The binder in this study covers two neighbouring surfaces of its target, a Cupin 2 conserved barrel domain protein from Acidobacteriota. One is a largely hydrophobic helical stretch near the target's N terminus, against which the binder's first and third helices lie. The other is a patch of barrel strands and loops, rich in aromatic residues and histidines, which receives the tail of this 69-residue minibinder.

Target sequence: MPNRRDLFKLTALNALAAFAADKLPNSTRGSAQANVTHETFGDVHVYFDGPTDQLSAMTAGSLLLKPGMSPHPPHQHPEEEIMLVTEGTGEISINGKITKVANGSMMFCEANVSHGIVNTGGVPMMFYYYKWKR

Starting binder: SMEEEIAEIVKKLKKLKKEAKSIKELYRELERIRNYAKRNGYSEEAMLIVDLLAGMVIDDFEYKRKNPV

Here is the predicted structure of the unmutated complex.
């Protein structure tokens, strides 16, 4: 029988494991099933957010970004990220390097590299984002 | 048991993590969950785990708010 300290540690570890999000199921989701957040800069739809068999975290969603806006200043995070622009025009930065983007433009950014996006057009910009880590 | 108590807290916190829409709502609901644990006689050790998990919920919410995409 484990002593009290070992039982506390096991309970804490089991709680942390159980607290992890459930593995994402095989599924298809439309915008109606996405979790929507209305921000001052635009509408964020999160379609998938959780672990997979191969990834400790994966998030997939979209942002309908208002003219002139950015969701945040350029930032970095441990997740690798792809962004796909499907509507509108703007600029993507990677380590301060600016690339003009439009429908069909795709960004890949590896972990902990500074990146950002801004809608420089006069109409809403739609882009999808996919980020993940092991 | 402590295991059963913590399993109940995990259930409540996972629901809150998915559903909270603001930091104000998050703190309010976390306080309610903490009070639930206290009313149900959770030990000092169990309350440490409750507070640990609550802190993780806050950190996750703040991370996602700062990194919306």
């Amino acid at each position: 029988m484990p002593n009290r300290r070992d039982l506390f540690k096991l309970t804490a570890l089991n709680a942390l494991a159980a607290f992890a999000a459930d593995k994402l199921p095989n599924s298809t989701r439309g915008s109606a099933q996405a979790n929507v957040t209305h921000e001052t800069f635009g509408d964020v739809h999160v379609y998938f957010d959780g672990p997979t068999d191969q990834l400790s975290a994966m998030t997939a969603g979209s942002l309908l970004l208002k003219p002139g806006m950015s969701p945040h200043p350029p930032h970095q995070h441990p997740e690798e990220e792809i962004m796909l622009v499907t509507e509108g025009t703007g600029e993507i930065s990677i380590n301060g390097k600016i690339t003009k983007v439009a429908n069909g433009s795709m960004m890949f950014c590896e972990a902990n590299v500074s990146h950002g996006i801004v809608n420089t057009g006069g109409v809403p910009m739609m882009f999808y984002y996919y980020k993940w880590k092991r | 048991s402590m295991e059963e108590e913590i399993a109940e807290i995990v259930k409540k916190l996972k629901k809150l993590k998915k559903e909270a829409k603001s930091i104000k709502e998050l703190y309010r609901e976390l306080e309610r969950i903490r009070n639930y644990a206290k009313r149900n006689g959770y030990s000092e050790e169990a309350m440490l785990i409750v507070d640990l998990l609550a802190g993780m919920v806050i950190d996750d919410f703040e991370y996602k708010r700062k990194n919306p995409v």

All structures and outcomes here are computed, with nothing measured in a lab. Each design adds mutations to the template, the best binder so far, beginning with the starting sequence.

## Design 1: positions 10 and 53

The mutations are V to L at position 10 and L to F at position 53. Both original residues touch target F19, and the valine also meets A15 and A18. Set against the template, this variant is a weaker predicted binder.

The new leucine loses target A18, while the phenylalanine adds A15 and L16. Binder I6 leaves target T11, so the extra bulk may shift the helices.

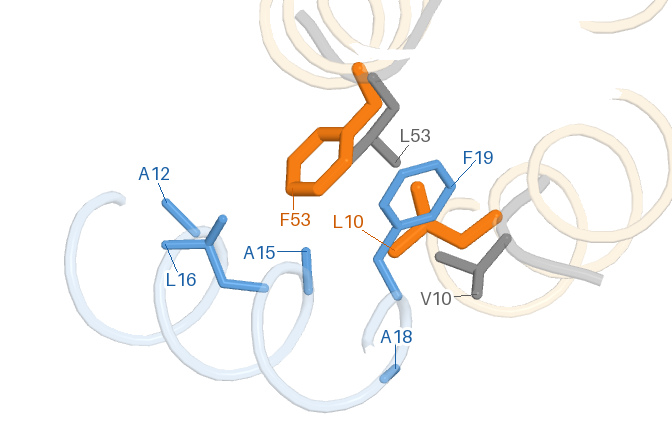
V to L at 10 and L to F at 53, with old side chains gray, new ones orange and target residues, including A15 and F19, blue. Dashes in these pictures mark polar contacts in a single prediction; the description keeps to bonds found in a majority of the models.

## Design 2: positions 64 and 69

K to N at position 64 replaces the salt bridge partner of target D49. V to T at position 69 alters a residue nestled against target L63, P71, F127 and Y129. Together they make predicted binding weaker.

The salt bridge disappears, and threonine hydrogen-bonds to target H72 but loses P71 and a backbone bond to K131. A hydroxyl probably suits this greasy pocket poorly, though the lost charge could matter as much.

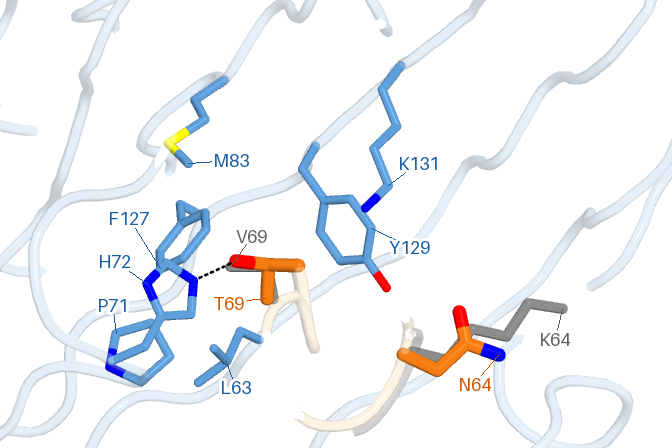
V to T at 69 and K to N at 64, with target H72, F127 and Y129.

## Design 3: positions 56 and 68

Next come M to L at position 56, which touches target L16 and F19, and P to I at position 68, which touches target F41 and H72. In the model, the pair seems to help binding, and both mutations enter the template.

Leucine keeps only target F19. Isoleucine lies against target F41 and V44, and the backbone hydrogen bond at this position moves from target Y129 to K131. Removing proline's ring may let the tail settle more comfortably.

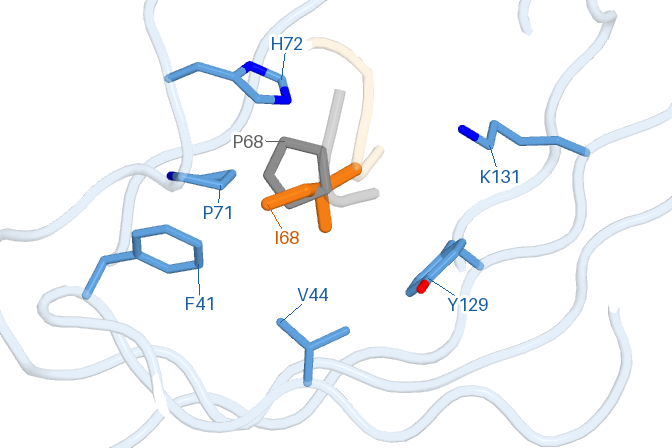
P to I at 68, with target F41, V44 and K131.

## Design 4: positions 13 and 68

L to G at position 13 removes a side chain resting on target F19, while I to P at position 68 restores proline where isoleucine meets target F41 and V44. Interaction with the target is predicted to be disfavoured.

Glycine hardly reaches target F19, and the tail loses contacts with H77. Lost packing, glycine's low helix propensity and a stiffer tail could all contribute.

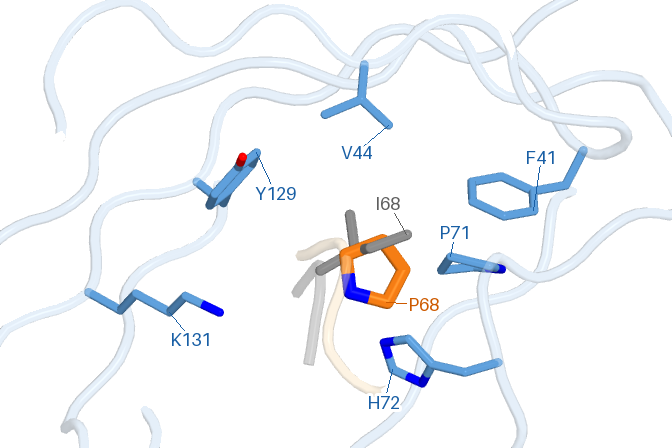
I to P at 68, with target F41, H72 and Y129.

## Design 5: positions 13 and 63

This design combines L to W at position 13, beside target F19, with Y to Q at position 63, where tyrosine leans on target E79 and hydrogen-bonds to it. The variant is a far weaker predicted binder than the template.

No reliable bound arrangement emerges, so contacts cannot explain the result. Crowding by tryptophan and loss of the tyrosine ring are both plausible causes.

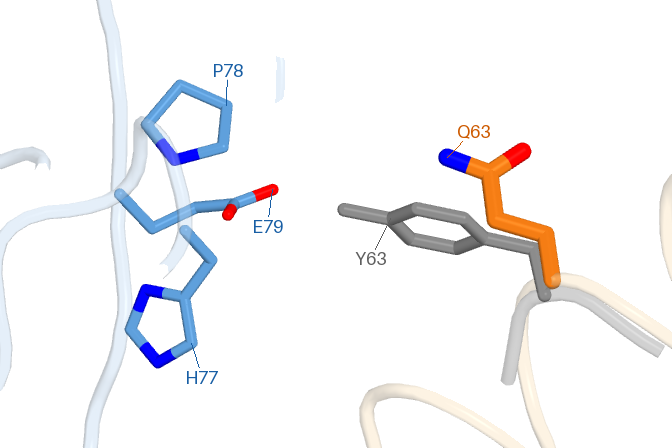
Y to Q at 63, with target H77, P78 and E79.

## Design 6: positions 17 and 67

K to R at position 17 changes a residue that only grazes target F19. N to T at position 67 changes one that contacts target H75, H77 and K131. The mutations make computed binding stronger, and both are carried forward.

Arginine rests on target F19 and hydrogen-bonds to its backbone, a job that suits its long, donor-rich side chain. Threonine keeps the packing but drops a hydrogen bond to target H75. The contacts point towards arginine, although the pair cannot be separated here.

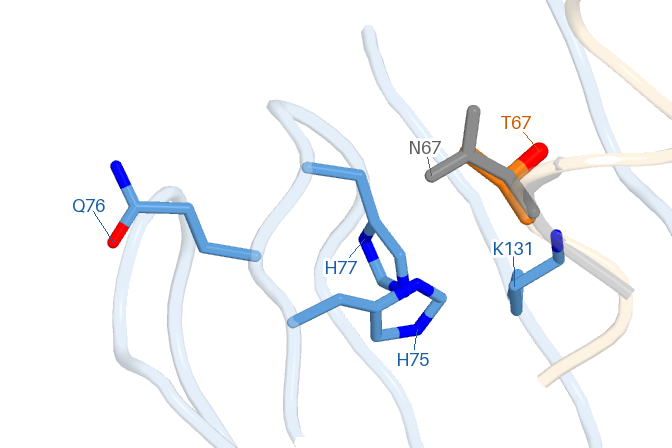
N to T at 67, with target H75, H77 and K131.

## Design 7: positions 45 and 63

The mutations are E to L at position 45 and Y to K at position 63. The glutamate forms a salt bridge with target R4 and touches F8, while the tyrosine engages target E79. This combination seems to hurt predicted binding badly.

The model cannot place the binder with confidence. Leucine cannot form the salt bridge, and lysine, despite complementing the charge of target E79, may be a poor substitute for a ring.

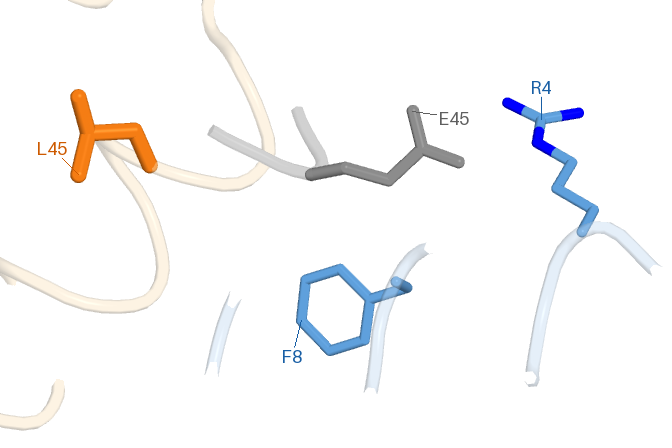
E to L at 45, laid onto the earlier design's pose, with target R4 and F8.

## Design 8: positions 65 and 67

R to M at position 65 replaces an arginine paired with target E39, and T to N at position 67 restores asparagine beside target H75, H77 and K131. Interaction is expected to be essentially unaffected, and the template stays.

Methionine finds no lasting contact, while asparagine regains its hydrogen bond to target H75. Either both changes matter little or they offset each other.

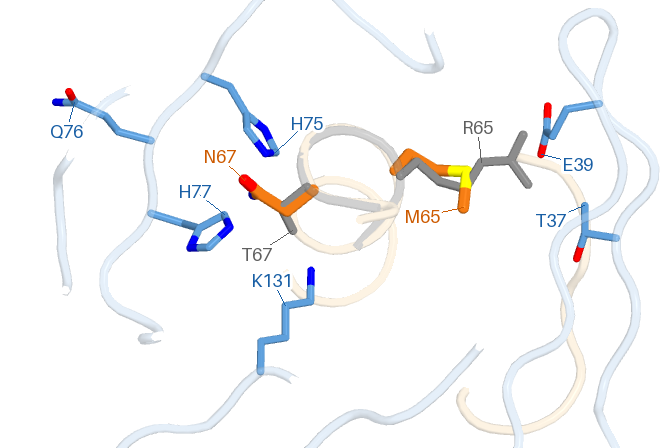
T to N at 67 and R to M at 65, with target E39, H75 and H77.

## Design 9: positions 63 and 67

Y to L at position 63 and T to V at position 67 remove hydroxyls from residues that touch target E79 and target H75, H77 and K131, respectively. Compared with the template, this is a much weaker modelled binder.

Leucine makes no steady contact, and valine sits against different target residues: E39, F41 and V44. The salt bridge to target D49 also goes, suggesting that the whole end of the helix has slipped.

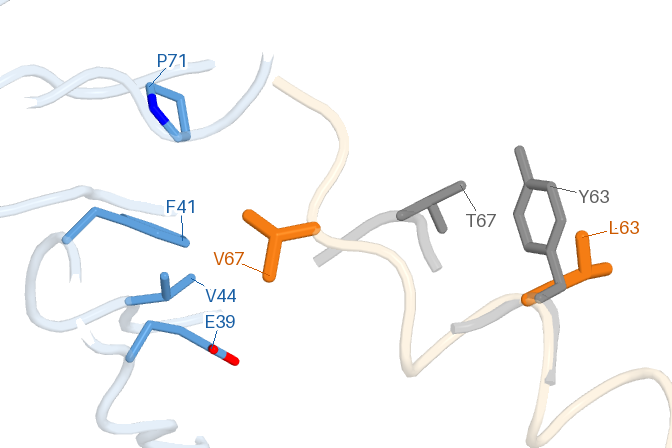
T to V at 67 and Y to L at 63, with the old binder laid onto the new pose near target E39, F41 and V44.

## Design 10: positions 49 and 68

Two aromatics arrive: I to F at position 49, which touches target F8, T11 and A12, and I to W at position 68, which touches target F41 and V44. They make predicted binding weaker.

Phenylalanine trades target T11 for A15 and L16, and tryptophan adds target T37. Meanwhile, binder M2, I6 and R17 each lose packing. The larger rings may gain local contact at the first helix's expense.

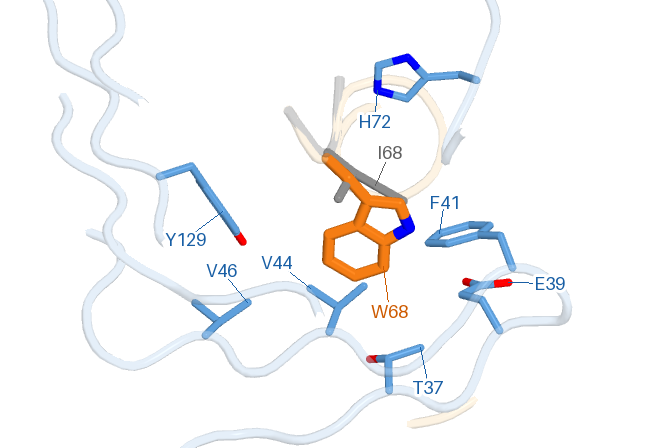
I to W at 68, with target T37, F41 and V44.

## Design 11: positions 17 and 49

R to M at position 17 replaces the arginine bonded to target F19. I to L at position 49 reshapes the side chain against target F8, T11 and A12. In the prediction, these changes seem to hurt binding severely.

Both residues keep their packing partners, but methionine cannot donate the hydrogen bond, and binder I6, L48 and Y63 lose packing. That bond, or isoleucine's particular shape, may help align the helices.

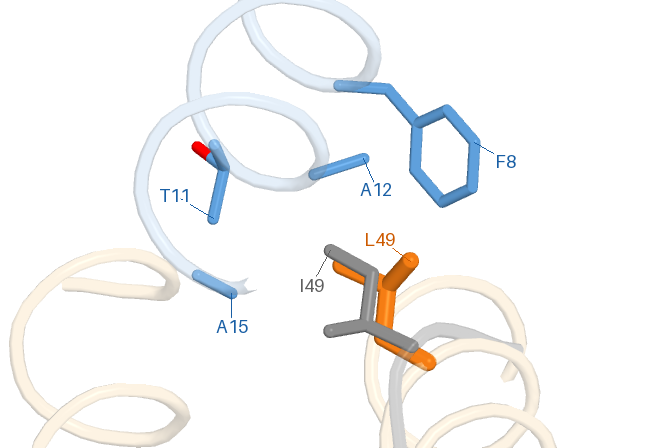
I to L at 49, with target F8, T11 and A12.

## Design 12: positions 13 and 18

Here L to I at position 13, against target F19, accompanies K to E at position 18, which merely brushes target N35. Under these mutations, interaction is predicted to be disfavoured.

Local contacts look unchanged and offer little explanation, but binder I6, V57 and I68 each lose one. A branch close to the helix backbone, or the reversed charge, might disturb the fit.

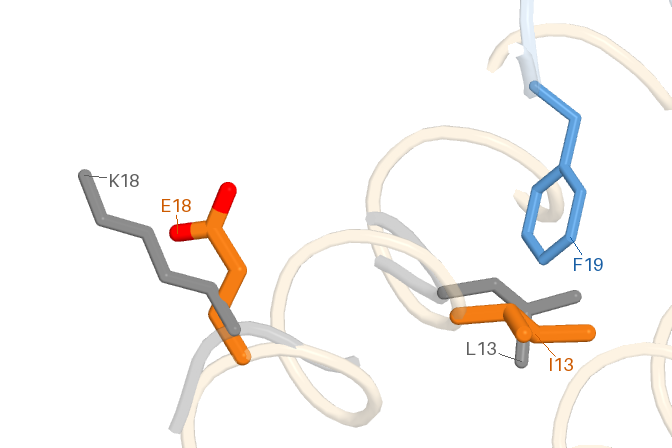
L to I at 13 and K to E at 18, with target F19.

## Design 13: positions 23 and 69

I to E at position 23 alters a second-helix residue with no regular target contact. V to F at position 69 enlarges the last residue, now against target P71, M83, F127 and Y129. The variant is a stronger predicted binder and becomes the template.

Phenylalanine gives up target M83 but adds packing against F41, V44, L63 and H72. Glutamate still makes no steady contact. Fuller occupation of the pocket is the likelier explanation, though an indirect effect of glutamate remains possible.

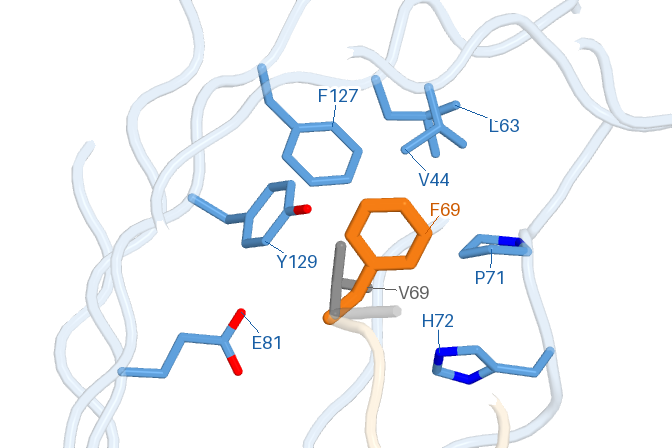
V to F at 69, with target V44, L63, F127 and Y129.

## Design 14: positions 45 and 69

E to L at position 45 removes the charge beside target R4 and F8. F to Y at position 69 adds a hydroxyl to the ring lodged against target F127 and Y129. The mutations make computed binding far weaker.

The predicted complex is too uncertain to read for contacts. Losing the salt bridge and burying a polar group could each be costly.

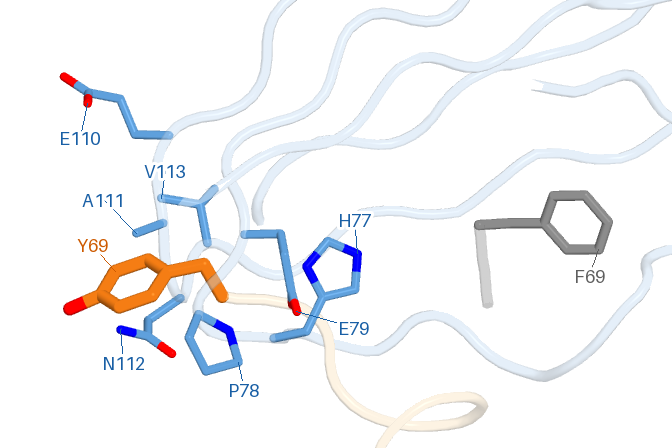
F to Y at 69, laid onto the earlier design's pose, with target H77, P78 and E79.

## Design 15: positions 52 and 68

This design pairs L to F at position 52, which touches target L16, with I to P at position 68, whose backbone now hydrogen-bonds to target H72 and H75. The pair seems to hurt modelled binding.

Despite its size, phenylalanine scarcely meets target L16. Proline touches target H72 but makes neither hydrogen bond, perhaps because its ring restricts the backbone and leaves no amide hydrogen.

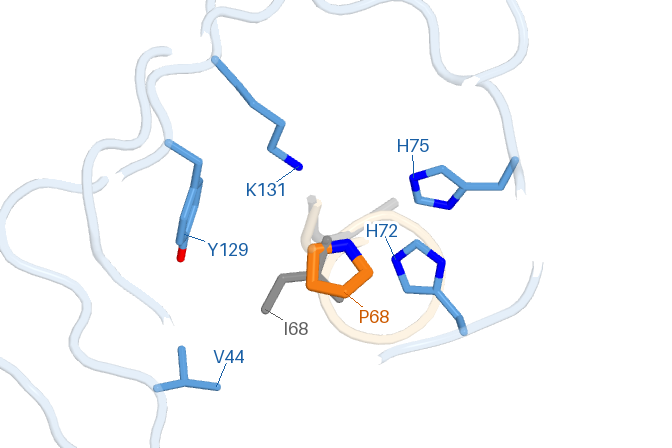
I to P at 68, with target H72 and H75.

## Design 16: positions 14 and 68

K to E at position 14 replaces a lysine that pairs with target D22, rests on F19 and bonds to the backbone of A18 and A20. I to M at position 68 changes the residue bonded to target H72 and H75. Interaction is expected to be strongly disfavoured.

Glutamate retains only target F19 and probably repels D22, although binder K18 picks up that salt bridge. Methionine gains target V44 but loses the H75 bond, so it may share the blame.

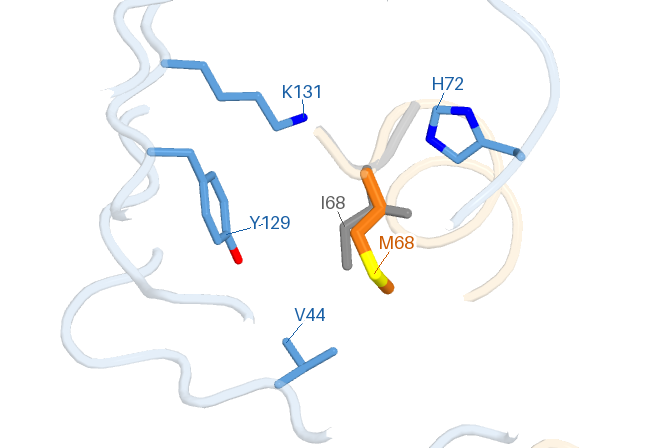
I to M at 68, with target V44 and H72.

## Design 17: positions 10 and 69

The mutations are V to K at position 10, against target A18 and F19, and F to V at position 69, in the barrel pocket. Set against the template, the variant is a far weaker predicted binder.

Lysine meets target A15 and F19, bringing charge to a hydrophobic face. Valine regains target M83 but loses packing against F41, V44, L63 and H72. Both changes plausibly contribute.

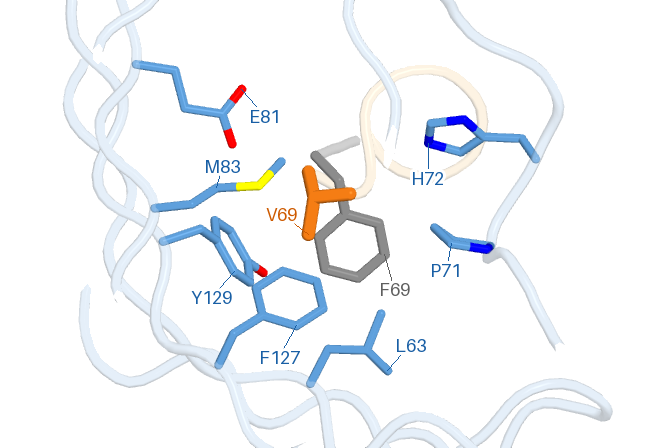
F to V at 69, with target P71, M83, F127 and Y129.

## Design 18: positions 45 and 53

E to Q at position 45 neutralises the residue touching target R4 and F8, and L to A at position 53 trims a side chain on target F19. Together they make predicted binding much weaker.

Glutamine keeps target F8 but loses the salt bridge, alanine hardly reaches F19, and binder I49 leaves target T11. Lost charge pairing and looser packing are both likely factors.

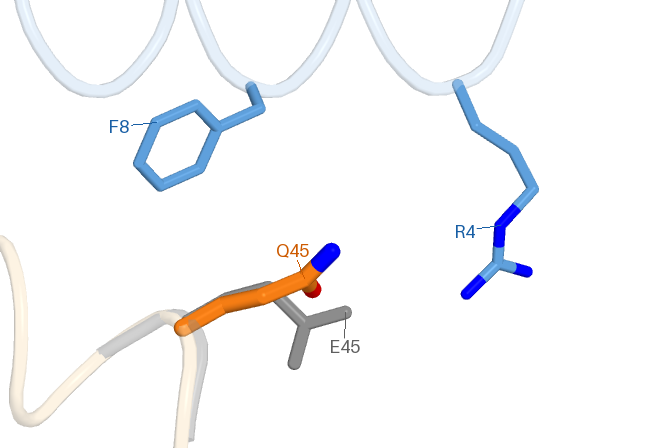
E to Q at 45, with target R4 and F8.

## What the target wants

The best design overall is design 13, with far better predicted binding than the start. It carries R17, E23, L56, T67, I68 and F69, and its interface is modelled with confidence.

Final binder: SMEEEIAEIVKKLKKLRKEAKSEKELYRELERIRNYAKRNGYSEEAMLIVDLLAGLVIDDFEYKRKTIF

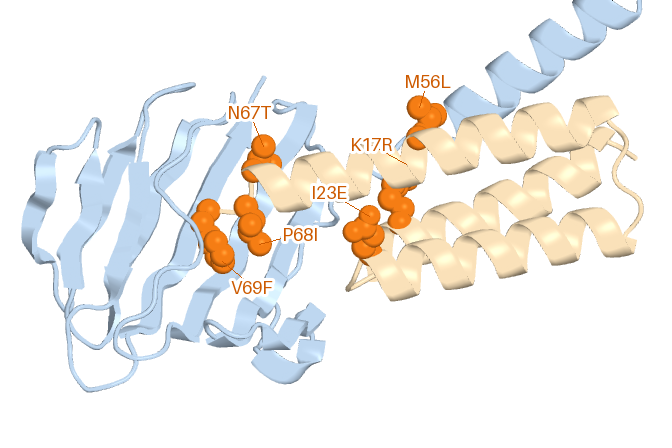
The final complex, with the target pale blue, the binder pale orange and side chains that differ from the start as orange spheres.

Because mutations come in pairs, preferences at single positions are inferences. Along the target's helical stretch, the predictions favour medium-sized aliphatic side chains: binder V10, L13, L53, L56 and V57 around target F19, and binder L48, I49 and L52 along target F8 to L16. Designs that put aromatics here, or cut side chains back to alanine or glycine, fare worse.

Around that core, they favour specific polar partners: binder K14 for target D22 and the nearby backbone, binder R17 for the backbone of target F19, binder E45 for target R4, binder Y63 for target E79, and binder K64 for target D49. Every design that replaces binder K14, R17, E45 or Y63 has far weaker predicted binding.

At the barrel, the predictions favour a small polar residue at binder position 67, isoleucine at 68 and phenylalanine filling the pocket at 69. They argue against proline at 68 and against a small or hydroxyl-bearing side chain at 69.